# Designing a minibinder against an HRDC domain-containing protein

The target is an HRDC domain-containing protein from Neolewinella.

Target sequence: MQIRIFSVPAWGNEAEEESLNKFLRGHRILQVEKQFIADGVNSHWCFCVEYLEGSEPIKRAGNKAARIDYREVLPPEAFARFARYREIRKTLAERDGVPPYAVFTDKELAEMAEVGLLTPAEIRSIEGVGEKKLAKYGEHFITKAEDETER

Starting binder: SFVEELLEEADDAESIAQRIWEIYEDNGGYSKNAEDWARILILLDIWYYSGNDEYLFEAMELAERVLASQ

Computed backbone of the complex, before any changes:
């Protein structure tokens, strides 16, 4: 059993994130512990990874369901919204310390992106989306700027 | 079984993971079997970052055992 430690800045760093992901793909992982270190502008996520050195990773079974290329299945304007929604989801997930799929899955975001004017009712109609998730995250995705419907 | 029901209801790997996370949250996160739930969440993280579905299946199987033990 071996330990490897990674540090990922809180504001994001694609190189450090990819280094962690590459390590996880290339080793037999026993445990991952993570902790947020609040240090102002130096805030970061610390990952402690326990793994088996010299062992092959678990063979992948294939991940067809998670490999939909939404660039290929969404109209261009819907894909543009989908991409924006993924950035919003990333921010919310980081804020709340939850994985992105706990906010909304890519499938749910794609369904939201196909709606030109996204309302709370449209989000609620998505299978698997209940009142709790709508109340917690929905407002960050609804279309507000074009309407003076503050009342 | 719990595993079989999840596979029938959700063809999308993220939907399976989301369902497991929701069960964890509904339990308050600090319910009985806290060590087992911590391990389930670890397996979900490994699956998410690695893209290796075997970790997701391990998480599903552990969740099934935990839920059956109640």
């Amino acid at each position: 059993m071996q330990i490897r430690i990674f540090s990922v800045p809180a504001w994001g760093n694609e190189a450090e994130e990819e280094s962690l992901n590459k390590f996880l793909r290339g080793h037999r992982i026993l445990q991952v512990e993570k902790q947020f270190i609040a240090d102002g502008v130096n805030s970061h996520w610390c990952f402690c990874v326990e793994y088996l050195e010299g062992s092959e990773p678990i063979k992948r079974a294939g991940n067809k369901a998670a490999r939909i290329d939404y660039r290929e299945v969404l109209p261009p304007e819907a894909f543009a919204r989908f991409a924006r929604y993924r950035e919003i989801r990333k921010t919310l997930a980081e804020r709340d310390g939850v994985p992105p799929y706990a906010v909304f899955t890519d499938k749910e975001l794609a369904e939201m992106a196909e709606v030109g004017l996204l309302t709370p009712a449209e989000i609620r109609s998505i299978e698997g989306v209940g009142e709790k998730k709508l109340a917690k995250y929905g407002e960050h995705f609804i279309t507000k700027a074009e309407d003076e419907t503050e009342r | 079984s719990f595993v079989e029901e999840l596979l029938e209801e959700a063809d999308d790997a993220e939907s399976i993971a989301q369902r497991i996370w929701e069960i964890y949250e509904d339990n308050g996160g600090y319910s009985k079997n806290a060590e087992d739930w911590a391990r389930i969440l670890i397996l979900l993280d490994i699956w998410y970052y690695s893209g290796n579905d075997e970790y997701l299946f391990e998480a599903m199987e552990l969740a099934e055992r935990v839920l059956a033990s109640q």

All structures and binding outcomes here are computed predictions, not experimental measurements.

## Binder helices 2 and 3 around target Tyr101

Trial 1 changes the starting binder by Ala17Asp, Leu44Glu and Tyr49Ala, and the predicted consequence for complex formation is a large loss. Originally, Ala17 rests against target Tyr101, Leu44 grazes that ring, and Tyr49 meets target Asn21. The variant cannot be placed reliably, perhaps because two carboxylates are costly to bury beside an aromatic ring.

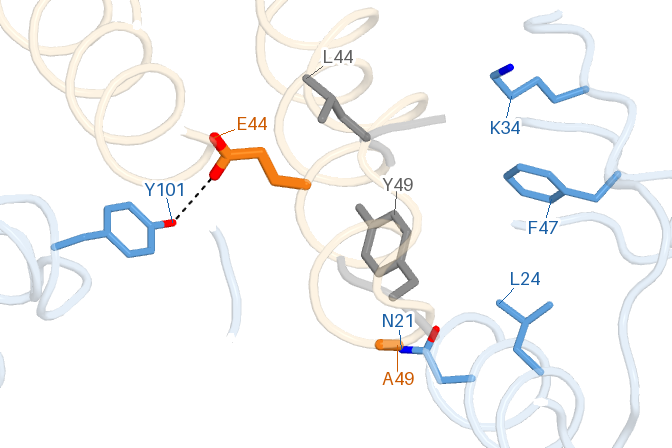
Tyr49Ala and Leu44Glu with target Asn21 and Tyr101, showing old side chains in gray, new ones in orange and target residues in blue. Only one of the repeated predictions is pictured each time, with dashes for its possible hydrogen bonds; a bond that most other predictions lack is treated as absent in the text.

In trial 2, Glu14Gln with Gly29Pro probably improves binding, according to the prediction. Glu14 hydrogen-bonds to the backbone of target Asp106 but brings two negative charges together. Neutral Gln14 keeps that bond and adds one to the Asp106 side chain. Pro29 makes no lasting contact, so Gln14 is the likelier contributor. Although the pose shifts and binder Glu22 loses its salt bridge to target Lys133, this design becomes the current lead.

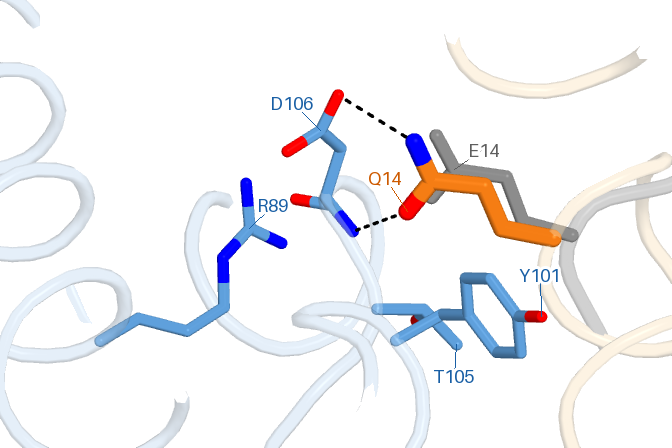
Glu14Gln with target Tyr101, Thr105 and Asp106.

There is reason to expect that Asp12Trp, Gln18Val and Ile42Tyr, in trial 3, make binding much weaker. Val18 still touches target Tyr101 but lacks the amide that bonded to its backbone, and no longer reaches target Thr105. Trp12 gives up contact with target Lys107, while position 42 stays off the interface.

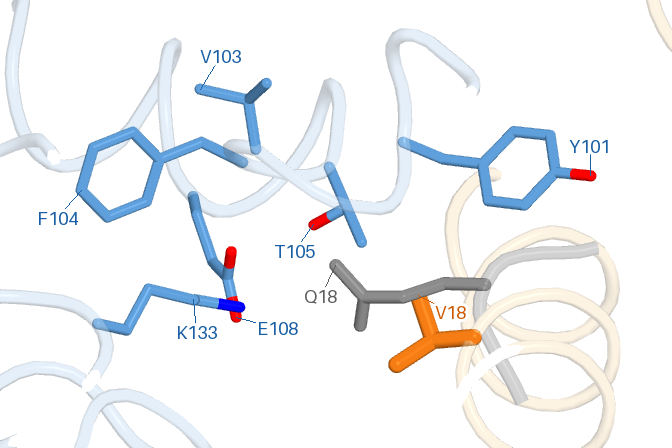
Gln18Val with target Tyr101, Thr105 and Glu108.

Trial 4 combines Leu7Phe, Ile42Glu and Trp47Lys, for a large predicted loss in binding. Trp47 lies against target Tyr101, whereas Lys47 loses that packing and brings a positive charge near target Arg67. This plausibly outweighs the new contact between Phe7 and target Lys64. Glu42 has no stable partner on the target.

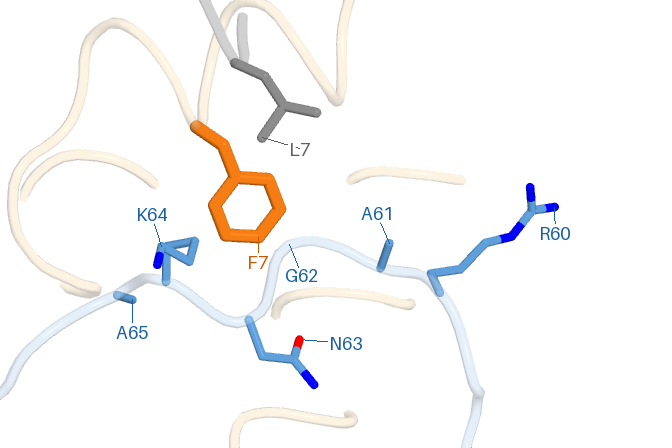
Leu7Phe with target Asn63, Lys64 and Ala65.

Gln18Arg with Glu35Arg, in trial 5, probably makes no difference to modelled binding, and neither change is kept. Arg18 trades the hydrogen bond to the target Tyr101 backbone for a salt bridge with target Glu108, but also approaches the positive target Lys133. These effects may cancel. Position 35 remains out of contact.

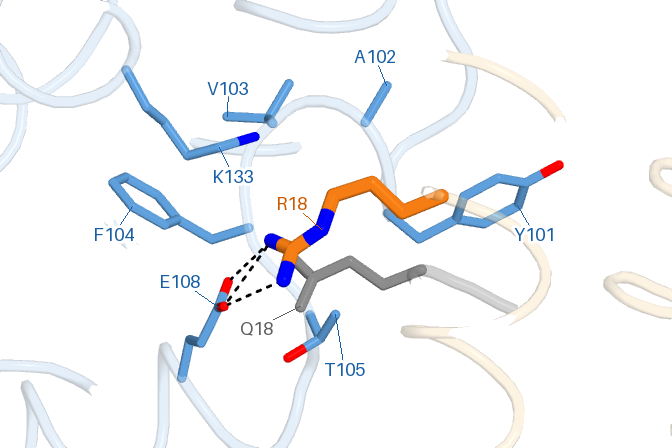
Gln18Arg with target Tyr101, Ala102, Glu108 and Lys133.

## Binder helix 4 and the preceding loop

In trial 6, Ala17Gln and Tyr55Phe are expected to weaken binding. Lacking a hydroxyl, Phe55 loses the hydrogen bond to the backbone of target Ile29 and lies against target Val32 instead. Gln17 still meets target Tyr101, but the binder moves and its Trp47 and Tyr48 both leave that ring, suggesting that the longer side chain crowds the site.

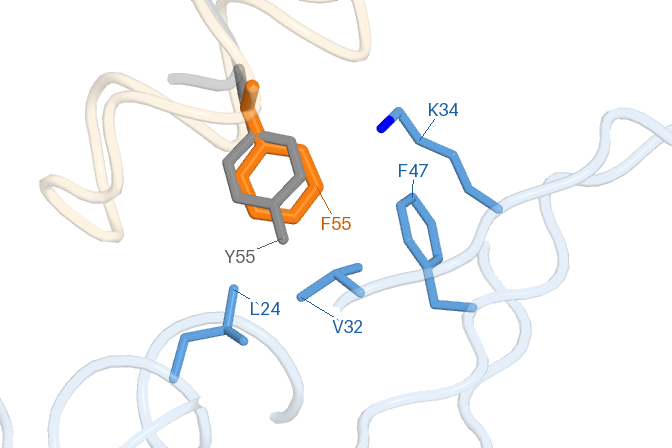
Tyr55Phe with target Leu24, Val32 and Phe47, the old binder superimposed on the new pose.

Trial 7 introduces Leu44Asn, Asn52Asp and Glu54Arg, and the computed effect on complex formation is a loss. Glu54 packs against target Ile58, whereas Arg54 only brushes target Arg60, possibly because a positive charge suits that basic loop poorly. Asp52 loses a faint contact with target Pro57, and position 44 remains at the edge of target Tyr101.

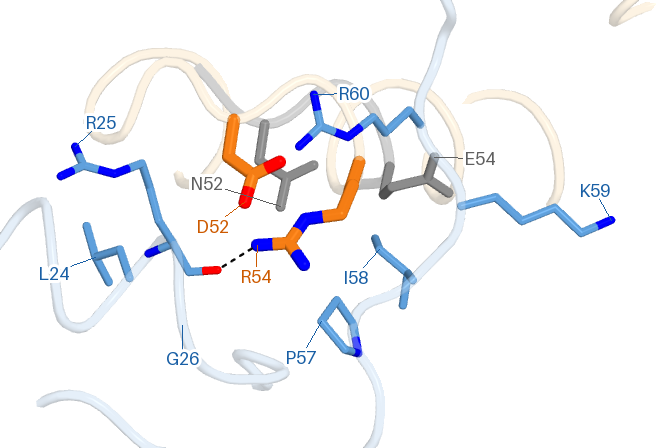
Glu54Arg and Asn52Asp with target Pro57, Ile58 and Arg60.

In trial 8, Tyr49Trp and Asn52Trp probably leave predicted binding where it was. In a shifted pose, Trp52 settles against target Arg25 and Pro57, while Trp49, like the tyrosine in the current lead, hardly reaches target Asn21. The added contact brings no evident benefit, and the current lead stays.

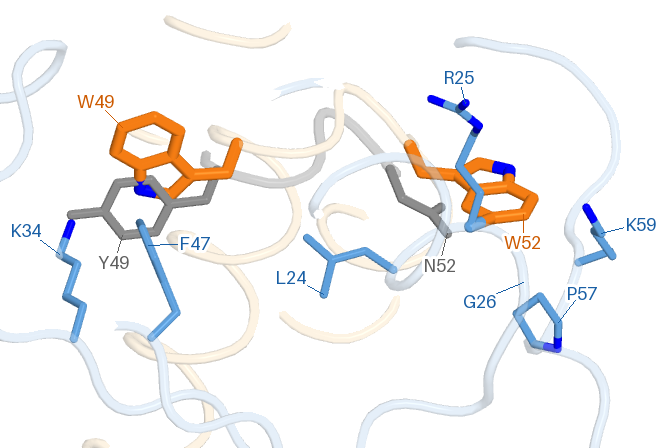
Asn52Trp and Tyr49Trp with target Leu24, Arg25 and Pro57.

## The binder face along target Val98 to Glu108

There is reason to expect much weaker binding from Gln14Trp, Trp21Val and Gly51Tyr in trial 9. No dependable pose emerges, so any explanation rests on the old contacts. Tryptophan is unlikely to reproduce the hydrogen bonds from Gln14 to target Asp106, and valine seems too small to cover target Val98, Pro99 and Ala102 as Trp21 does. Gly51 only skims target Arg67.

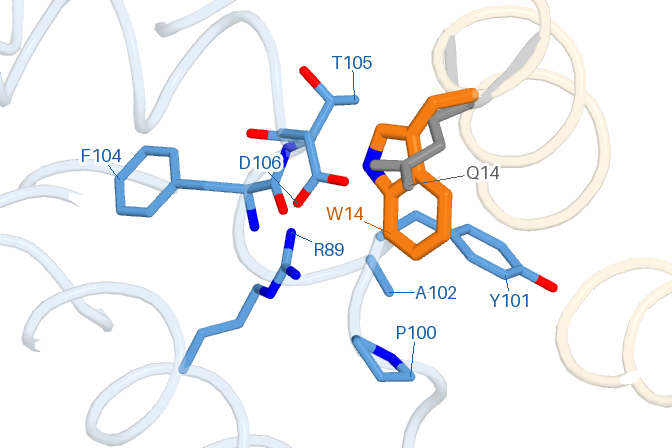
Gln14Trp with target Tyr101, Thr105 and Asp106, the variant superimposed on the earlier pose.

Trial 10 pairs Gln18Ala with Leu44Pro, and the predicted consequence is a large loss. Ala18 forfeits the backbone hydrogen bond to target Tyr101 and most of the packing against it and target Thr105. Position 44 remains a marginal contact, but proline lacks a backbone NH and may distort helix 3.

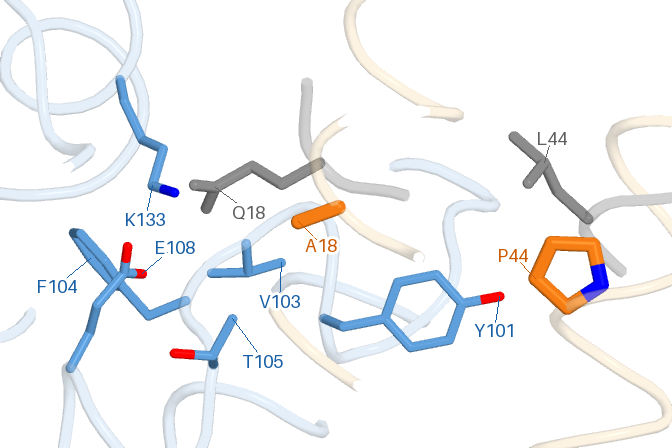
Gln18Ala and Leu44Pro with target Tyr101 and Thr105.

Asp11Asn with Ala17Asn, in trial 11, probably impairs modelled binding severely. The variant has no trustworthy placement on the target. Asn11 lacks the charge that let Asp11 pair with target Lys107, and Asn17 puts a larger, polar group where alanine met target Tyr101. Either change could be responsible.

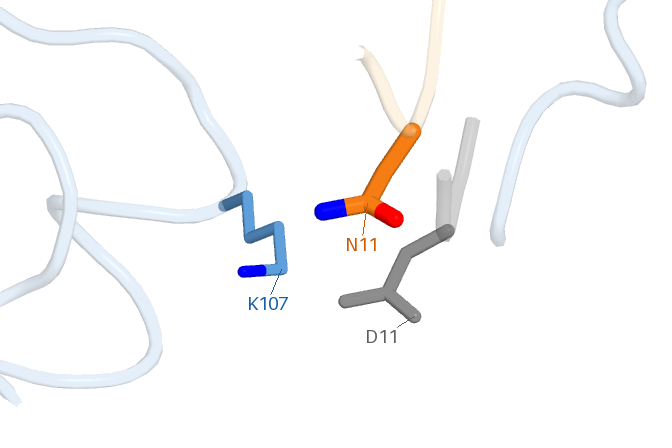
Asp11Asn with target Lys107.

In trial 12, Asp12Trp, Tyr48Arg and Ser50Ile are expected to make binding weaker. Arg48 keeps the tyrosine's contacts with target Pro100 and Tyr101 and adds Pro99, while Ile50, like serine, meets target Leu24. As the pose shifts, position 12 moves from target Lys107 to Ala65, and binder Asp11 loses its salt bridge to that lysine. Binder Glu22 regains its bridge to target Lys133, however, so the contacts give no clear explanation.

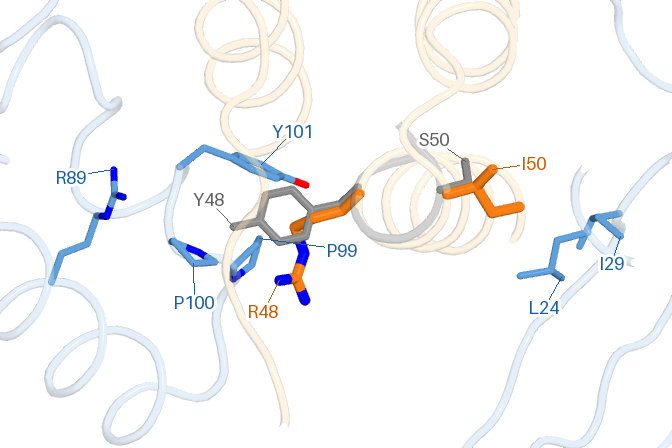
Tyr48Arg and Ser50Ile with target Leu24, Pro99, Pro100 and Tyr101.

Trial 13 brings Gln18Lys, Asp26Glu and Phe57Tyr, with no appreciable difference in predicted complex formation. Lys18 leaves target Tyr101 but forms a salt bridge with target Glu108 and a hydrogen bond to the backbone of target Gly128, apparently an even exchange. Position 26 makes no lasting contact, and position 57 stays against target Arg60. The changes are not kept.

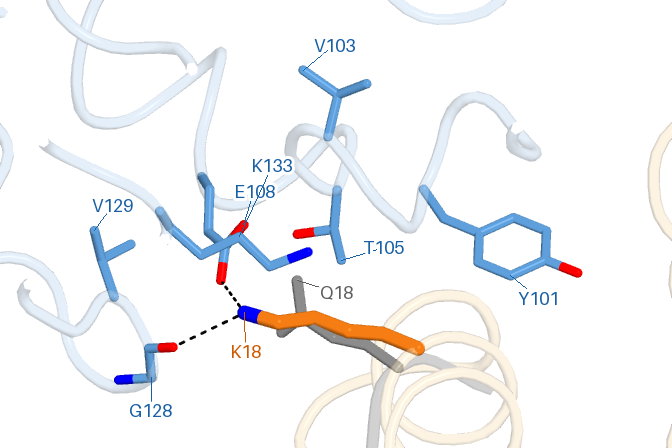
Gln18Lys with target Thr105, Glu108 and Gly128.

In trial 14, Gln18Arg, Ile42Asn and Tyr49Glu probably improve binding as modelled, and this design becomes the current lead. Arg18 again pairs with target Glu108, while neither Asn42 nor Glu49 holds a target contact. The pose shifts, with binder Tyr48 gaining a hydrogen bond to target Arg89, and binder Glu54 gaining a salt bridge to target Arg28 and packing against target Leu30. Because Gln18Arg brings no gain in trial 5, the other two changes may help indirectly by favoring this pose.

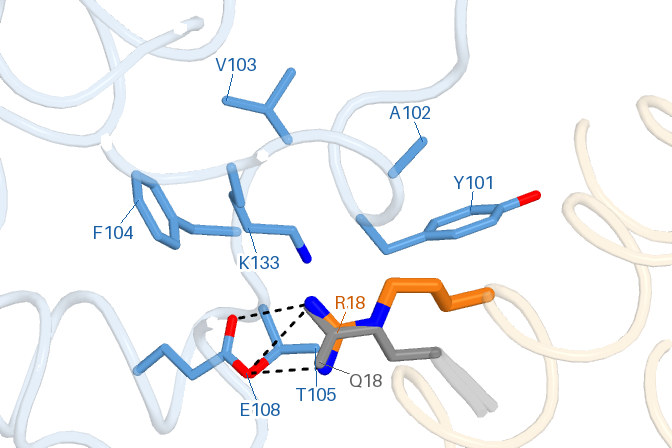
Gln18Arg with target Tyr101, Ala102, Glu108 and Lys133.

There is reason to expect that Glu8Ser and Ala17Ile, in trial 15, weaken binding greatly. Ser8 loses only a glancing contact with target Lys64. Ile17 still touches target Tyr101, but the binder shifts, its Trp47 leaves that ring, and its Gln14 loses the bond to the side chain of target Asp106. As in trial 6, extra bulk at position 17 appears to displace other contacts.

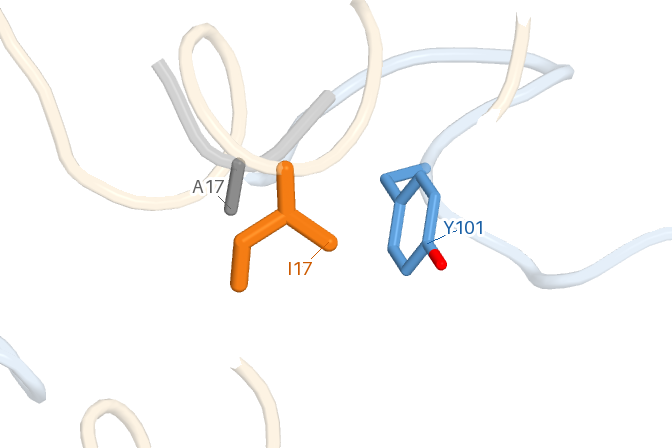
Ala17Ile with target Tyr101, the old binder superimposed on the new pose.

## Binder helix 4 and the contacts at target Asp106 and Arg89

Trial 16 combines Gln14Glu, Arg18Lys and Phe57Tyr, and the computed result is a large loss in binding. Glu14 again sets a negative charge beside target Asp106 and loses the hydrogen bond to its side chain. Lys18 keeps the bridge to target Glu108 but not the packing against target Tyr101 and Ala102, and Tyr57 stays on target Ile58. The links from binder Tyr48 to target Arg89 and binder Glu54 to target Arg28 also disappear. Since Lys18 and Tyr57 are tolerated in trial 13, Glu14 is the main suspect.

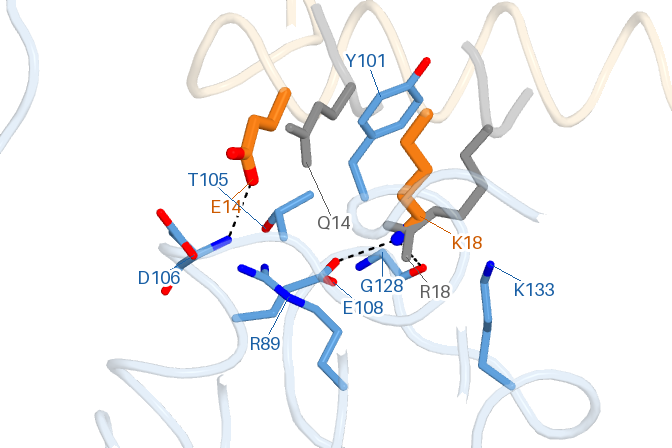
Arg18Lys and Gln14Glu with target Asp106, Glu108 and Gly128.

Gln14Leu with Phe57Trp, in trial 17, probably impairs predicted binding sharply. Leu14 packs against target Tyr101 and Asp106 but makes neither of the glutamine's hydrogen bonds, suggesting that a neutral side chain alone is not enough. Position 57 moves from target Ile58 to Arg60, and binder Tyr48 loses its bond to target Arg89 in the altered pose.

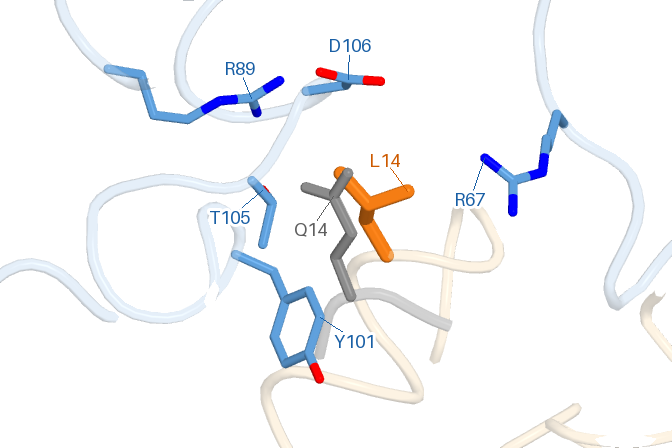
Gln14Leu with target Arg89, Tyr101 and Asp106.

In trial 18, Tyr48Asp, Gly51His and Phe57Leu are expected to make binding much weaker. The short Asp48 still touches target Tyr101 but loses both the hydrogen bond to target Arg89 and the packing against target Pro100. Leu57 retains little contact with target Ile58, and His51, like glycine, only grazes target Arg67. Losing the reach of two aromatic side chains is a plausible cause.

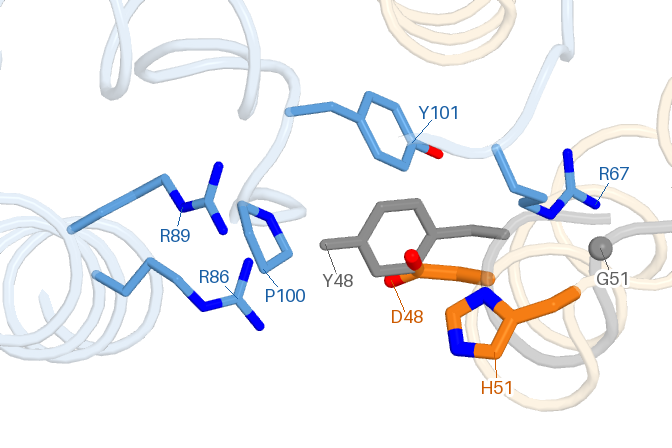
Tyr48Asp and Gly51His with target Arg67, Arg89, Pro100 and Tyr101.

Trial 19 introduces Asp53Ser and Phe57Ile, with essentially no difference in predicted binding. Ser53 keeps the contact with target Ala65, and Ile57 touches target Pro57 and Ala61 as well as Ile58. This may offset the separation of binder Glu54 from target Arg28 and Leu30. The current lead is retained.

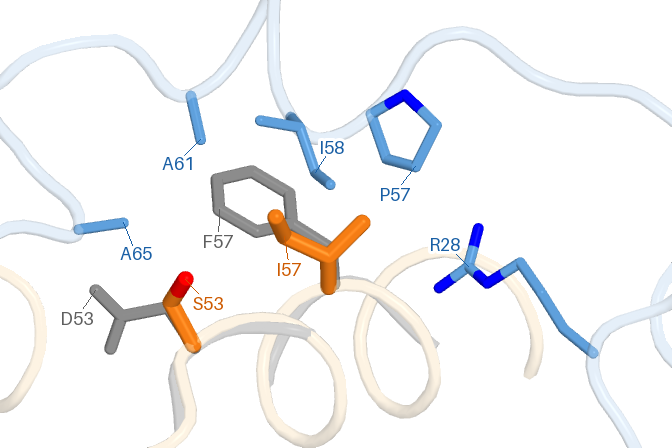
Phe57Ile and Asp53Ser with target Pro57, Ile58, Ala61 and Ala65, the old binder superimposed on the new pose.

## The interface as a whole

The best design overall comes from trial 14. It carries Glu14Gln, Gln18Arg, Gly29Pro, Ile42Asn and Tyr49Glu, and is predicted to bind better than the starting binder.

Final binder: SFVEELLEEADDAQSIARRIWEIYEDNGPYSKNAEDWARILNLLDIWYESGNDEYLFEAMELAERVLASQ

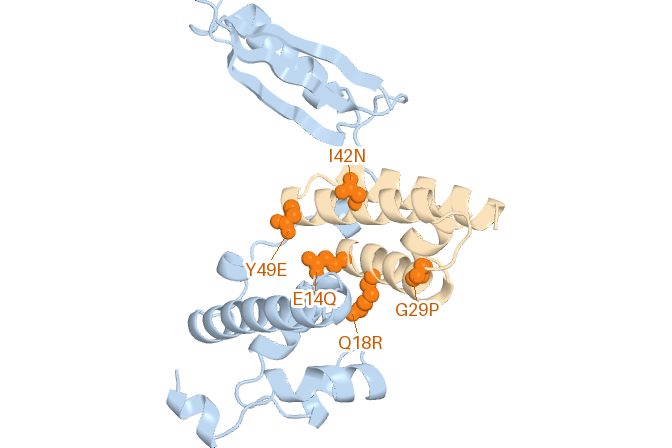
The final complex, with the target in pale blue, the binder in pale orange and side chains that differ from the start as orange spheres.

Every trial changes several residues, so preferences at single positions are inferences. The predictions favor a binder that surrounds target Tyr101 with a small Ala17 and the aromatic Trp47 and Tyr48, while its Trp21 covers target Val98, Pro99 and Ala102. At binder position 14 they favor glutamine, a neutral hydrogen-bonding partner for target Asp106. Position 18 suits a long polar or basic side chain that reaches the target's Tyr101 backbone or Glu108. On helix 4, binder Glu54 pairs with target Arg28, and position 57 accepts phenylalanine or isoleucine against target Ile58.

The predictions disfavor designs that enlarge binder position 17, shorten position 18, or put an acidic or hydrophobic residue at position 14. They also argue against removing the aromatic rings at positions 21, 47 and 48, or placing proline within helix 3.